The target is uracil-DNA glycosylase from a Nitrospinota bacterium, and the binder is a 66-residue minibinder.

Target sequence: MADQPAILSKANGNLHANIVFVAEAPGRFGAGRTGIPFHGDKSGDNFETLLAHIGLTRKDVFITNAALCNPLENGNNRRPKTSEIKNCQPFLKKTLDLICPEVVVTLGSTGLQAINLILGTRYQLKDRVAQPLTTPGFILFPLYHPSPRVTNWMRPLAQQKKDFKKIPRSTGE

Starting binder sequence: MRKLKAKNLKEAKENLIDAKMWLILFKFFLEDVFKFGVNPSQRAQLQEYKEDVKEAKEDVKYYEAQ

Backbone model:
């Protein structure tokens, strides 16, 4: 993982986007393989379906992760630790300050945790899913992750489509 | 002459701003990964963004001379 190409490129999207999506980290066989966020796996297919449902494409948004610095630990891909999310927090904050989105949508609890660290808040996904949260600078909109594990059980794709429709300030309705 | 990416001065200036933003953002990204070594792909990516800025400046210069 530490020798992988950087998962930050123009494929991340539009620096002038009104909506920034914050997920967990690049996947080993998805974005880590292709260099394109949410690409090359079923989570990416679901994400594109969800964007299309609200009239958007990747070119309309900016997509990033809680952990863009993925050092290898024991040579294996793993979920980011809290310390790793904290280490990437200055970069995530600079990204948000540079883009100045109207809405930040977190995808999964790790993305929400990353934003909580920036804001000094303690929002929980189970309590706040698909509910707009006014913050300094943007509206925070926590959502479940579009992975098949989530869509098969906790939040089916049909429900996630409804969740995406509730994203505030979507210009591509 | 090099193929122009912008169609007019306004677009050339927008492209320059955008290219500078990508270069700035990528440099911040590399600061976080620097302790693990910057690999050849990342070096190529950095050079690409530097070249994008150079090309956007050339487009602005061209249209300002019109």
């Amino acid at each position: 993982m530490a020798d992988q190409p950087a998962i930050l490129s123009k494929a991340n999207g539009n620096l002038h986007a009104n909506i920034v999506f914050v997920a967990e980290a690049p996947g080993r066989f998805g974005a880590g393989r292709t260099g394109i966020p949410f690409h090359g796996d079923k989570s990416g297919d679901n994400f594109e379906t969800l964007l299309a449902h609200i009239g958007l494409t990747r070119k309309d948004v900016f997509i990033t992760n809680a952990a863009l610095c993925n050092p290898l630990e024991n040579g294996n891909n793993r979920r980011p630790k809290t310390s790793e999310i904290k280490n990437c927090q200055p970069f995530l904050k600079k990204t948000l300050d540079l883009i100045c989105p109207e809405v930040v949508v977190t995808l999964g609890s790790t993305g929400l945790q990353a934003i909580n660290l920036i804001l000094g808040t303690r929002y929980q996904l189970k309590d706040r899913v698909a509910q707009p949260l006014t913050t300094p600078g943007f509206i925070l909109f926590p959502l479940y992750h579009p992975s098949p594990r989530v869509t098969n059980w906790m939040r089916p794709l049909a429900q996630q489509k409804k969740d995406f429709k509730k994203i505030p300030r979507s210009t591509g309705e | 002459m090099r193929k122009l990416k912008a169609k007019n001065l306004k677009e050339a200036k927008e492209n320059l701003i955008d290219a500078k933003m990508w270069l700035i953002l990528f440099k911040f990204f590399l600061e976080d990964v620097f302790k693990f070594g910057v690999n050849p792909s990342q070096r190529a990516q950095l050079q690409e963004y530097k070249e994008d800025v150079k090309e956007a400046k050339e487009d602005v210069k061209y249209y300002e001379a019109q």

Every structure and every binding effect described here is a computed prediction, not a laboratory measurement.

## Round 1: positions 14, 22 and 61

What happens when Glu14Arg/Trp22Leu/Lys61Ala is made in the starting binder, with the first two substitutions on helix 1 and the third on helix 2?

The triple variant is predicted to bind much better than the starting binder, and it becomes the parent sequence. Trp22 of the binder lies against the target's Ser9, Lys10, Leu15 and Phe62; the smaller Leu22 settles on Leu8, Ser9 and Leu15. Arg14 now touches the target's His16, which Glu14 did not reach, while position 61 has no lasting contact before or after. The whole binder also shifts on the target. A compact nonpolar side chain may suit the surface around Leu8 and Leu15, but the three changes came together, so none can be credited alone.

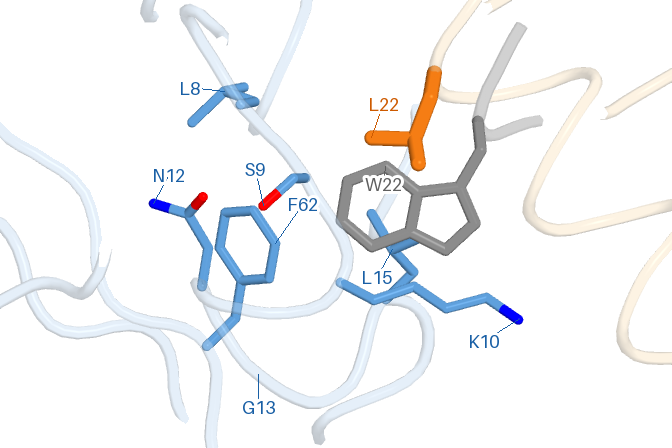
Close-up of Trp22Leu, with the old side chain in gray, the new one in orange and the target's residues, including Leu8, Ser9, Lys10, Leu15 and Phe62, in blue. In every panel, a dashed line is a polar contact in that particular model; the text goes by what most predictions agree on, which may be fewer bonds.

## Round 2: position 29

Phe29 is on helix 1. What does Phe29Tyr do, keeping the ring and adding a hydroxyl?

It makes almost no difference in silico, and the parent sequence stays as it is. Phe29 rests on the target's Cys69 and Phe91. Tyr29 keeps Phe91 and exchanges Cys69 for Ile7. The likely reading is that the aromatic ring does most of the work here and the extra hydroxyl is tolerated.

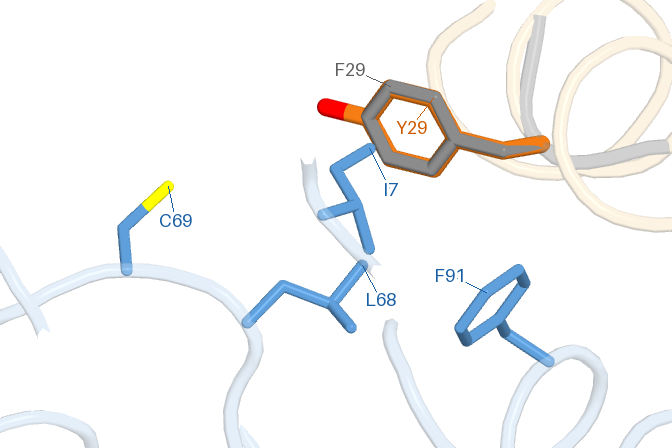
Close-up of Phe29Tyr, with the target's Ile7, Leu68, Cys69 and Phe91.

## Round 3: positions 22, 24 and 38

How does the parent sequence respond to Leu22Trp/Ile24Lys/Val38Ser, which restores a large ring on helix 1, puts a charge two residues further on, and makes a loop residue polar?

This variant is a much poorer predicted binder, so all three substitutions are dropped. Trp22 returns to the target's Ser9, Lys10, Leu15 and Phe62, giving up Leu8. Ile24 had been set against the target's Leu98, and Lys24 only grazes it. Position 38 makes no lasting contact in either form. The binder shifts again, and Asp18 loses its contact with the target's Leu15. A charged lysine is a poor match for a leucine, which may contribute, but the round does not separate the three effects.

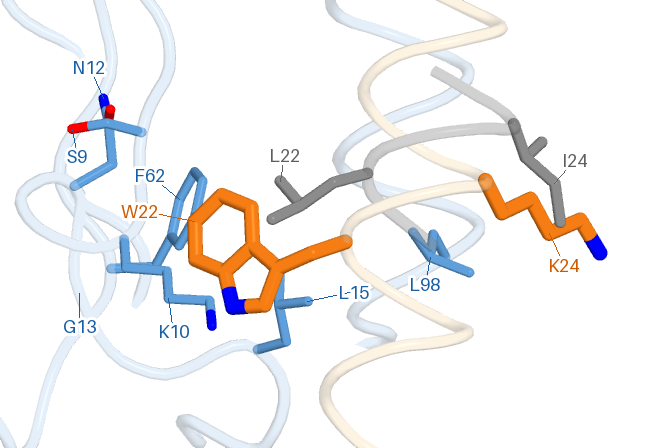
Close-up of Leu22Trp and Ile24Lys, with target residues including Ser9, Lys10, Leu15, Phe62 and Leu98.

## Round 4: position 29

If position 29 accepts a tyrosine, does it also accept Phe29Leu, which stays nonpolar but has no ring?

Phe29Leu is predicted to diminish binding greatly, and the parent sequence is kept. Leu29 still meets the target's Phe91 and picks up Leu68, but it leaves Cys69. Nearby, the binder's Phe26 loses the target's Ile7. Set beside the near-neutral tyrosine, this suggests that position 29 needs an aromatic ring, not just a greasy side chain.

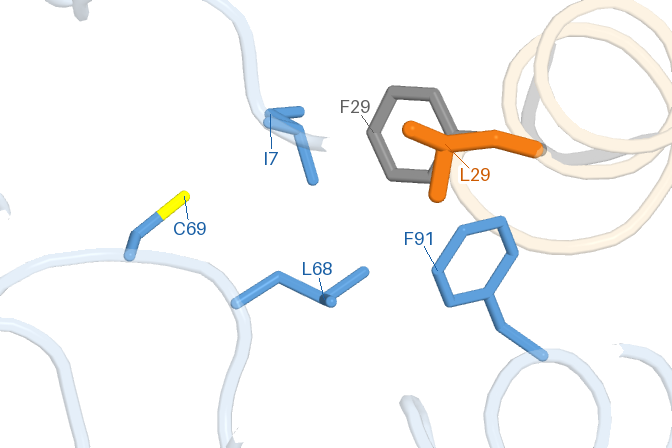
Close-up of Phe29Leu, with the target's Ile7, Leu68, Cys69 and Phe91.

## Round 5: position 18

Asp18 is on helix 1. What does Asp18Asn cost or gain, given that the two side chains are nearly the same size but only aspartate is charged?

The substitution strongly underperforms in silico, and Asp18 stays. In the parent sequence, Asp18 touches the target's Leu15 and hydrogen-bonds to its His16. The asparagine variant could not be placed on the target with confidence, so there are no new contacts to compare. Since size hardly changes, the lost negative charge is the likeliest cause.

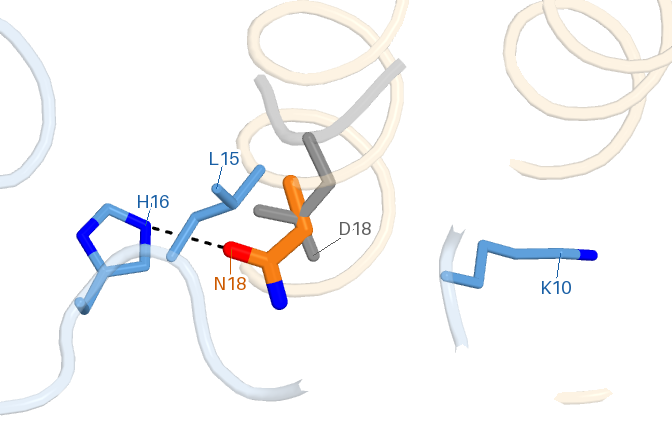
Close-up of Asp18Asn, with the target's Lys10, Leu15 and His16.

## Round 6: position 28

Phe28 is also on helix 1. Can Phe28Met, a flexible nonpolar chain in place of a ring, do the same job?

Not according to the model: the variant is predicted to bind worse, and Phe28 is retained. Both side chains touch the target's Pro90, Phe91 and Lys94, so the list of direct contacts does not explain the drop. The differences lie nearby, where the binder's Ile24 leaves the target's Leu98 and Val33 leaves Phe91. Methionine may simply be a weaker partner than an aromatic ring for this patch.

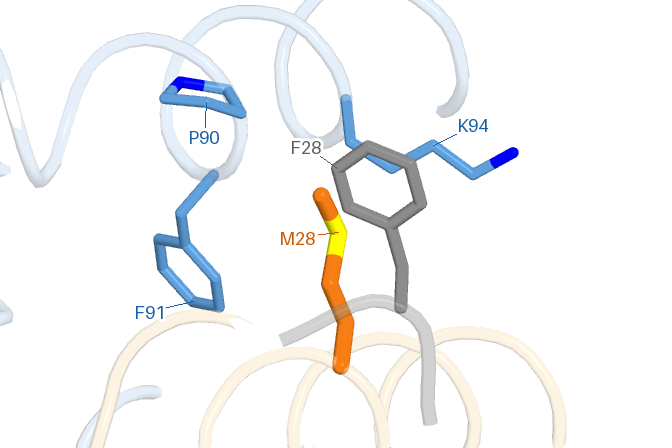
Close-up of Phe28Met, with the target's Pro90, Phe91 and Lys94.

## Round 7: position 22

What if the leucine on helix 1 becomes a long, positively charged chain, through Leu22Lys?

Leu22Lys is a much poorer predicted binder, and the parent sequence is unchanged. Leu22 sits on the target's Leu8, Ser9 and Leu15. With lysine, the model gives no trustworthy placement, so the new contacts are unknown. A positive charge probably fits badly where the neighbors include two leucines.

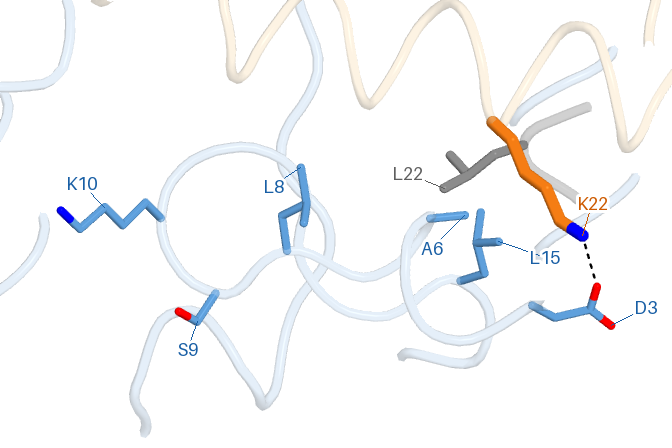
Close-up of Leu22Lys, with target residues including Leu8, Ser9, Lys10 and Leu15.

## Round 8: positions 15, 21 and 49

Asn15Glu/Met21His/Tyr49Met alters two helix 1 residues and one on helix 2. Does the set help?

Together the substitutions are predicted to diminish binding, and none is carried forward. Glu15 forms a salt bridge with the target's Lys10, where Asn15 had a hydrogen bond. Met21, however, covers the target's Leu15, Leu98 and Ile99, while His21 has only slight contact with Leu98. Tyr49 hydrogen-bonds to the backbone of the target's Leu8, a bond Met49 cannot make. The gain in charge pairing may be outweighed by the lost nonpolar contact, though the blame cannot be divided among the three.

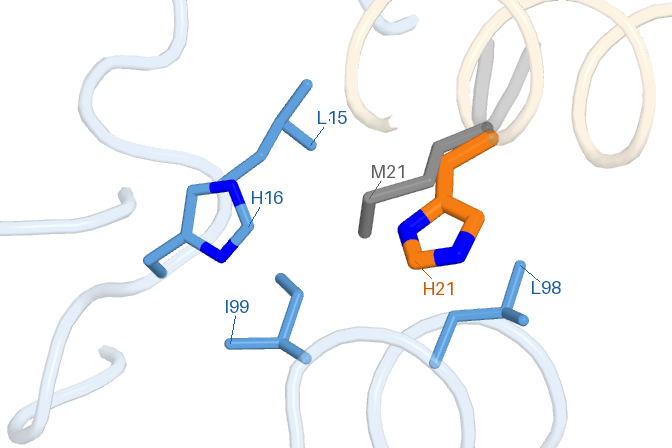
Close-up of Met21His, with the target's Leu15, His16, Leu98 and Ile99.

## Round 9: position 22

Leu22Val keeps position 22 nonpolar and trims it slightly. Is that small a change noticed?

It is, and sharply: the variant is predicted to bind much worse, so Leu22 remains. Val22 has only light contact with the target's Leu8 and Leu15 and loses Ser9. The binder's Leu25 gains Leu8, but Met21 lets go of Ile99 and Phe26 of Ile7. The shorter side chain probably leaves this spot underfilled.

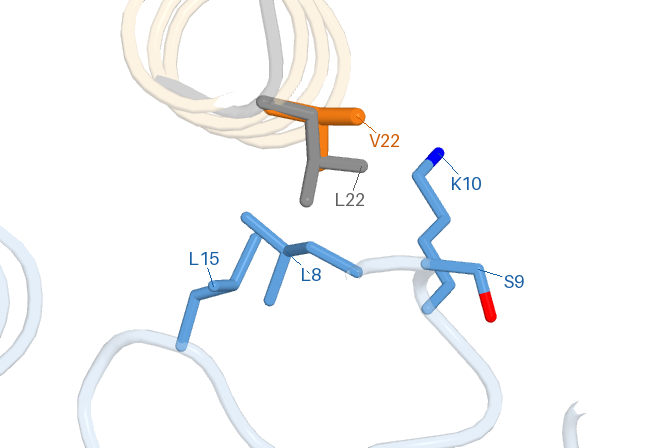
Close-up of Leu22Val, with the target's Leu8, Ser9, Lys10 and Leu15.

## Round 10: position 21

Would a larger nonpolar side chain on helix 1 serve better, as in Met21Phe?

Met21Phe greatly underperforms the parent sequence in silico and is set aside. Met21 reaches the target's Leu15, Leu98 and Ile99, but Phe21 touches only Leu98. The binder's Ile24 also loses Leu98. A likely explanation is that the bulky, stiffer ring cannot settle among these three residues as the flexible methionine does.

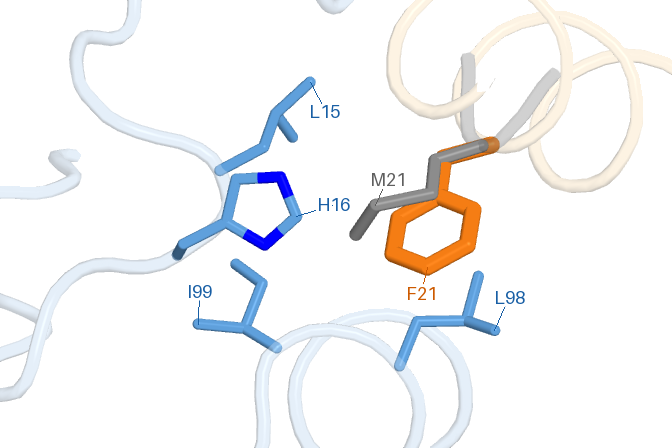
Close-up of Met21Phe, with the target's Leu15, His16, Leu98 and Ile99.

## Round 11: position 49

Tyr49Phe, on helix 2, removes a single hydroxyl. What follows?

The variant outperforms the parent sequence in silico, and Tyr49Phe is carried forward in a new parent. This is not obvious from position 49 itself, because the hydrogen bond to the backbone of the target's Leu8 disappears and Phe49 makes only slight contact with that residue. Elsewhere, the binder's Leu25 gains Leu8, and Phe34 gains Gln4 and Cys69, while Leu22 loses Ser9 and Phe26 loses Ile7. The new nonpolar contacts may more than repay the lost bond, but that remains an inference.

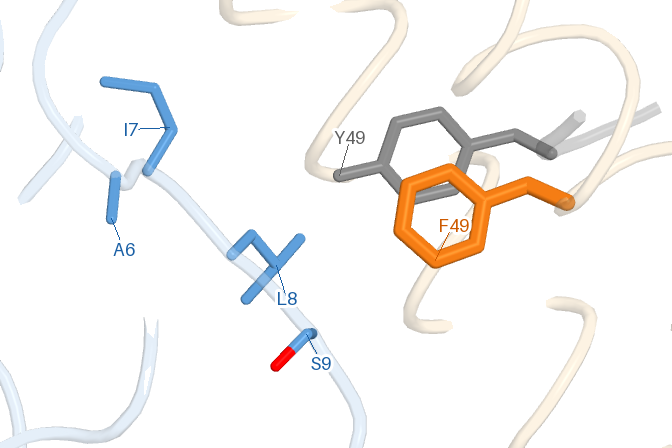
Close-up of Tyr49Phe, with the target's Ala6, Ile7, Leu8 and Ser9.

## Round 12: positions 21, 28 and 34

Met21Gln/Phe28Tyr/Phe34Tyr adds polar groups at two helix 1 positions and one loop position. How does the new parent sequence take it?

Badly: binding is predicted to be much worse, and all three are rejected. Gln21 keeps the target's Leu98 but loses Leu15 and Ile99. Tyr28 holds the same Pro90, Phe91 and Lys94 as Phe28. Tyr34 gives up both Gln4 and Cys69. The binder shifts as well, costing Leu25 its contact with Leu8. Polar groups in nonpolar surroundings may be the trouble, but the round cannot say which one matters most.

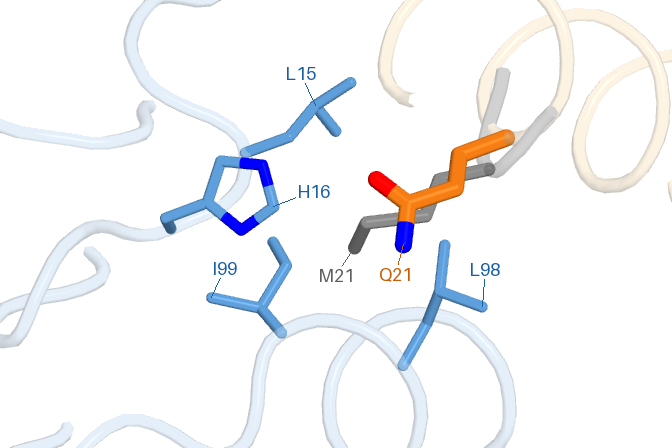
Close-up of Met21Gln, with the target's Leu15, His16, Leu98 and Ile99.

## Round 13: position 28

Phe28Ile offers position 28 a branched side chain with no ring. Is it an acceptable stand-in?

It is a much poorer predicted binder, and Phe28 stays. Ile28 still touches the target's Pro90, Phe91 and Lys94, but the binder moves: Leu25 loses Leu8, Val33 loses Phe91, and Phe29 swaps Ile7 for Ala6. As with methionine, the direct contacts survive and the prediction still falls, which hints that the aromatic ring itself is valuable here.

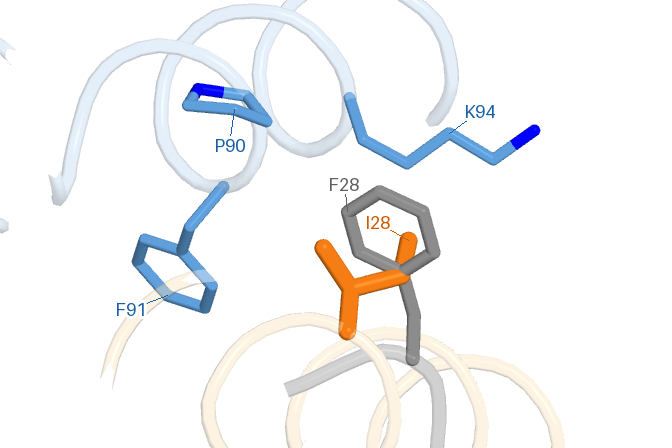
Close-up of Phe28Ile, with the target's Pro90, Phe91 and Lys94.

## Round 14: position 18

Asp18Ser swaps the acid on helix 1 for a small, neutral side chain that can still hydrogen-bond. Is that enough?

The substitution is predicted to diminish binding, so Asp18 is kept. Ser18 still touches the target's Leu15 and hydrogen-bonds to His16, and the backbone of the binder's Arg14 adds another hydrogen bond to His16. Further away, Phe29 and Val33 lose Cys69, and Phe34 loses Gln4. As with asparagine, the missing negative charge is a plausible cause.

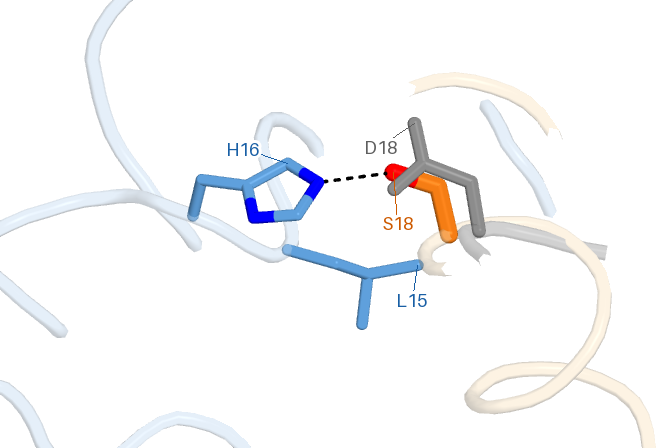
Close-up of Asp18Ser, with the target's Leu15 and His16.

## Round 15: position 36

Phe36 is in the loop after helix 1. What does Phe36Lys do there?

The lysine variant is predicted to bind worse than the parent sequence, which stands. Phe36 lies against the target's Asn70 and Pro71, and Lys36 holds on to neither. The binder's Phe49 now meets Leu8 more firmly, but Phe29 and Val33 lose Cys69, and Phe34 loses Gln4. A charged chain is probably a poor replacement for a ring beside a proline.

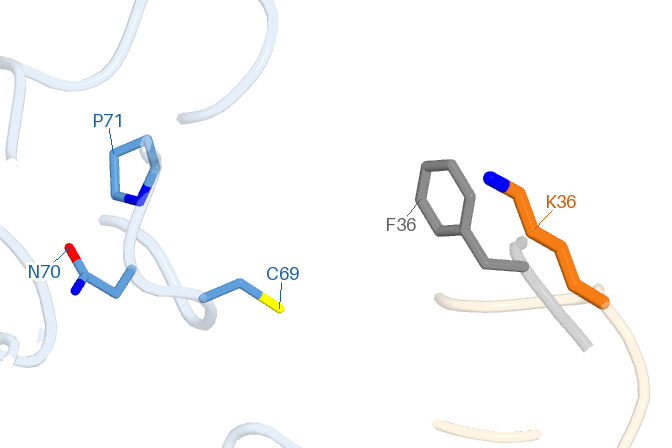
Close-up of Phe36Lys, with the target's Cys69, Asn70 and Pro71.

## Round 16: positions 22, 36 and 39

Leu22Phe/Phe36Gly/Asn39Thr enlarges a helix 1 residue, strips a loop residue of its side chain and alters another loop residue. What is the combined effect?

The variant falls far below the parent sequence in silico, and nothing is carried forward. Phe22 touches more of the target than Leu22 did, adding Ser9, Lys10 and Phe62 to Leu8 and Leu15, while Thr39 gains a hydrogen bond to Asp3. Against that, Gly36 abandons Asn70 and Pro71, and Met21 loses Ile99. More contacts at one position evidently do not guarantee a better prediction, though the three effects cannot be separated.

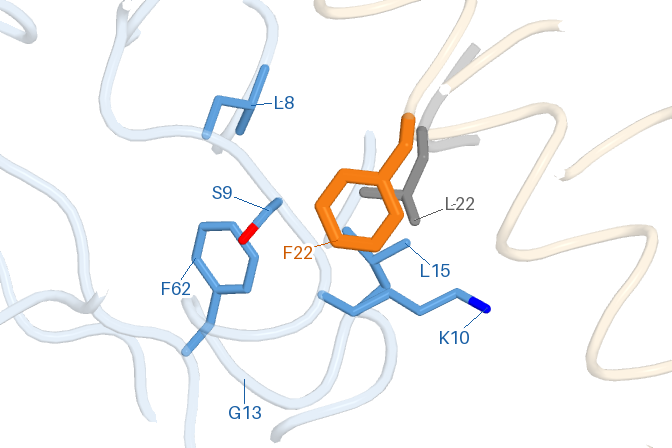
Close-up of Leu22Phe, with target residues including Leu8, Ser9, Lys10, Leu15 and Phe62.

## Round 17: positions 5, 22 and 36

Lys5Thr/Leu22Asp/Phe36Ser removes a positive charge from a loop, adds a negative one to helix 1 and shrinks Phe36. Does the trade pay?

It is predicted to make binding much worse, and the parent sequence holds. Lys5 lies near the target's Lys10, a like charge, so its removal might have been expected to help. But Leu22 and Phe36 are both nonpolar contact residues, and both become polar. The variant has no reliable placement, so its contacts cannot show which substitution does the damage.

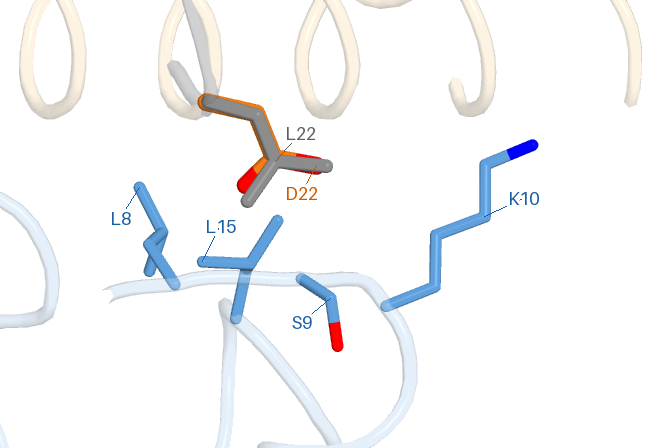
Close-up of Leu22Asp, with the variant laid onto the earlier design's pose and the target's Leu8, Ser9, Lys10 and Leu15 shown.

## Round 18: position 21

Can Met21Lys, a long chain with a charged end, replace methionine on helix 1?

It underperforms the parent sequence in silico, and Met21 remains. Lys21 still touches the target's Leu15 and Leu98 and hydrogen-bonds to the backbone of both, but it loses Ile99. The binder's Phe29 and Val33 also lose Cys69, and Phe34 loses Gln4. The new hydrogen bonds seemingly do not make up for placing a charge among nonpolar residues.

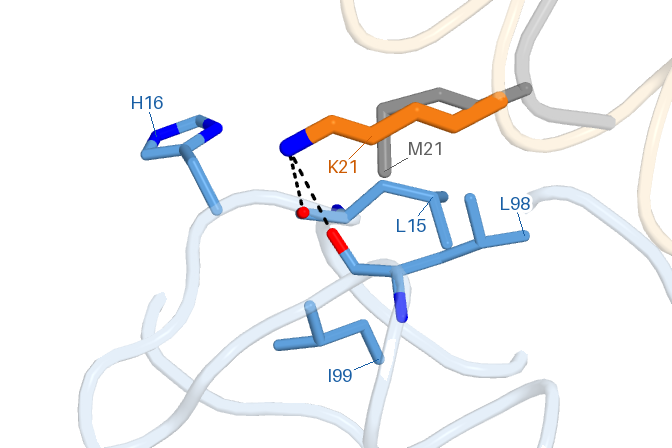
Close-up of Met21Lys, with the target's Leu15, His16, Leu98 and Ile99.

## Round 19: position 17

Ile17Asp puts an acid on helix 1, next to Asp18. Does a second negative charge help?

The prediction is essentially level with the parent sequence, so the substitution is not adopted. Ile17 only brushes the target's His16, whereas Asp17 hydrogen-bonds to it. Meanwhile, the binder's Phe34 loses Gln4, and Asp52 loses its salt bridge with Lys10. Gain and loss may roughly cancel.

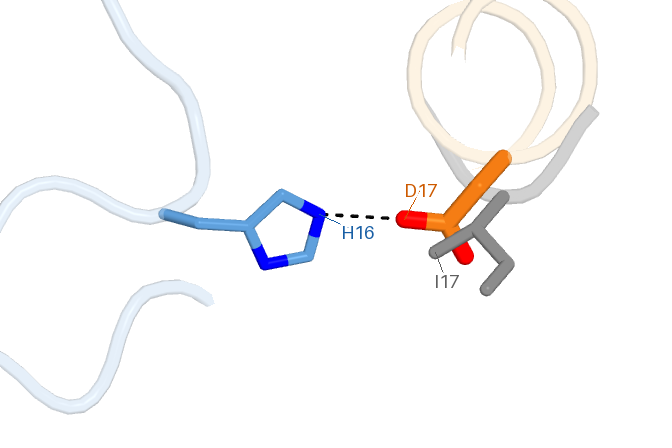
Close-up of Ile17Asp, with the target's His16.

## What this target wants from a binder

The best design is the parent sequence set in round 11: the starting binder with Glu14Arg, Trp22Leu, Lys61Ala and Tyr49Phe. It is predicted to bind much better than the starting binder.

Final binder sequence: MRKLKAKNLKEAKRNLIDAKMLLILFKFFLEDVFKFGVNPSQRAQLQEFKEDVKEAKEDVAYYEAQ

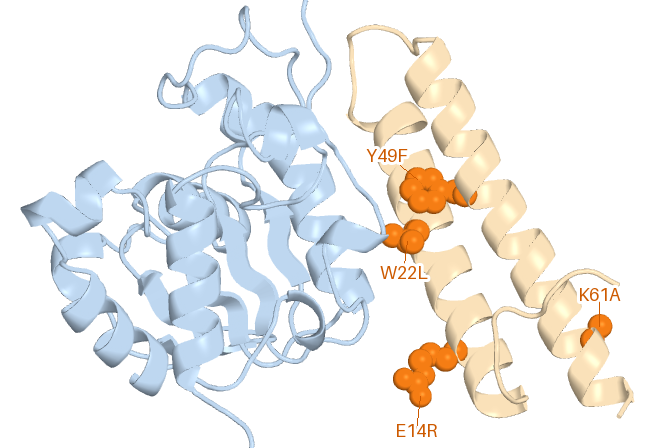
The whole final complex, with the target in pale blue, the binder in pale orange and the side chains that differ from the start as orange spheres.

The predictions favor a mostly nonpolar face on helix 1, matched closely in size and shape. Position 22 wants leucine, against the target's Leu8 and Leu15: valine and lysine each fail alone, and tryptophan, phenylalanine and aspartate appear only in losing combinations. Position 21 wants methionine, over Leu15, Leu98 and Ile99; phenylalanine and lysine are worse alone, and histidine and glutamine fare poorly in company.

Aromatic rings are favored at positions 28 and 29, near the target's Phe91. Nonaromatic replacements lose at both, while tyrosine is neutral at 29 and untested alone at 28. Phe36 is preferred to lysine beside Asn70 and Pro71, and phenylalanine is preferred to tyrosine at 49.

Position 18 calls for aspartate near Leu15 and His16, since neutral asparagine and serine both lose. Position 17 is more forgiving. Arg14 belongs to the best design, but its own contribution is unknown, and Gln45 and Asp52, which bond to Leu8 and Lys10, were never varied.

What to avoid, then, is charge at positions 21, 22 and 36, loss of the rings at 28 and 29, and the assumption that more contacts or hydrogen bonds must mean a better predicted binder.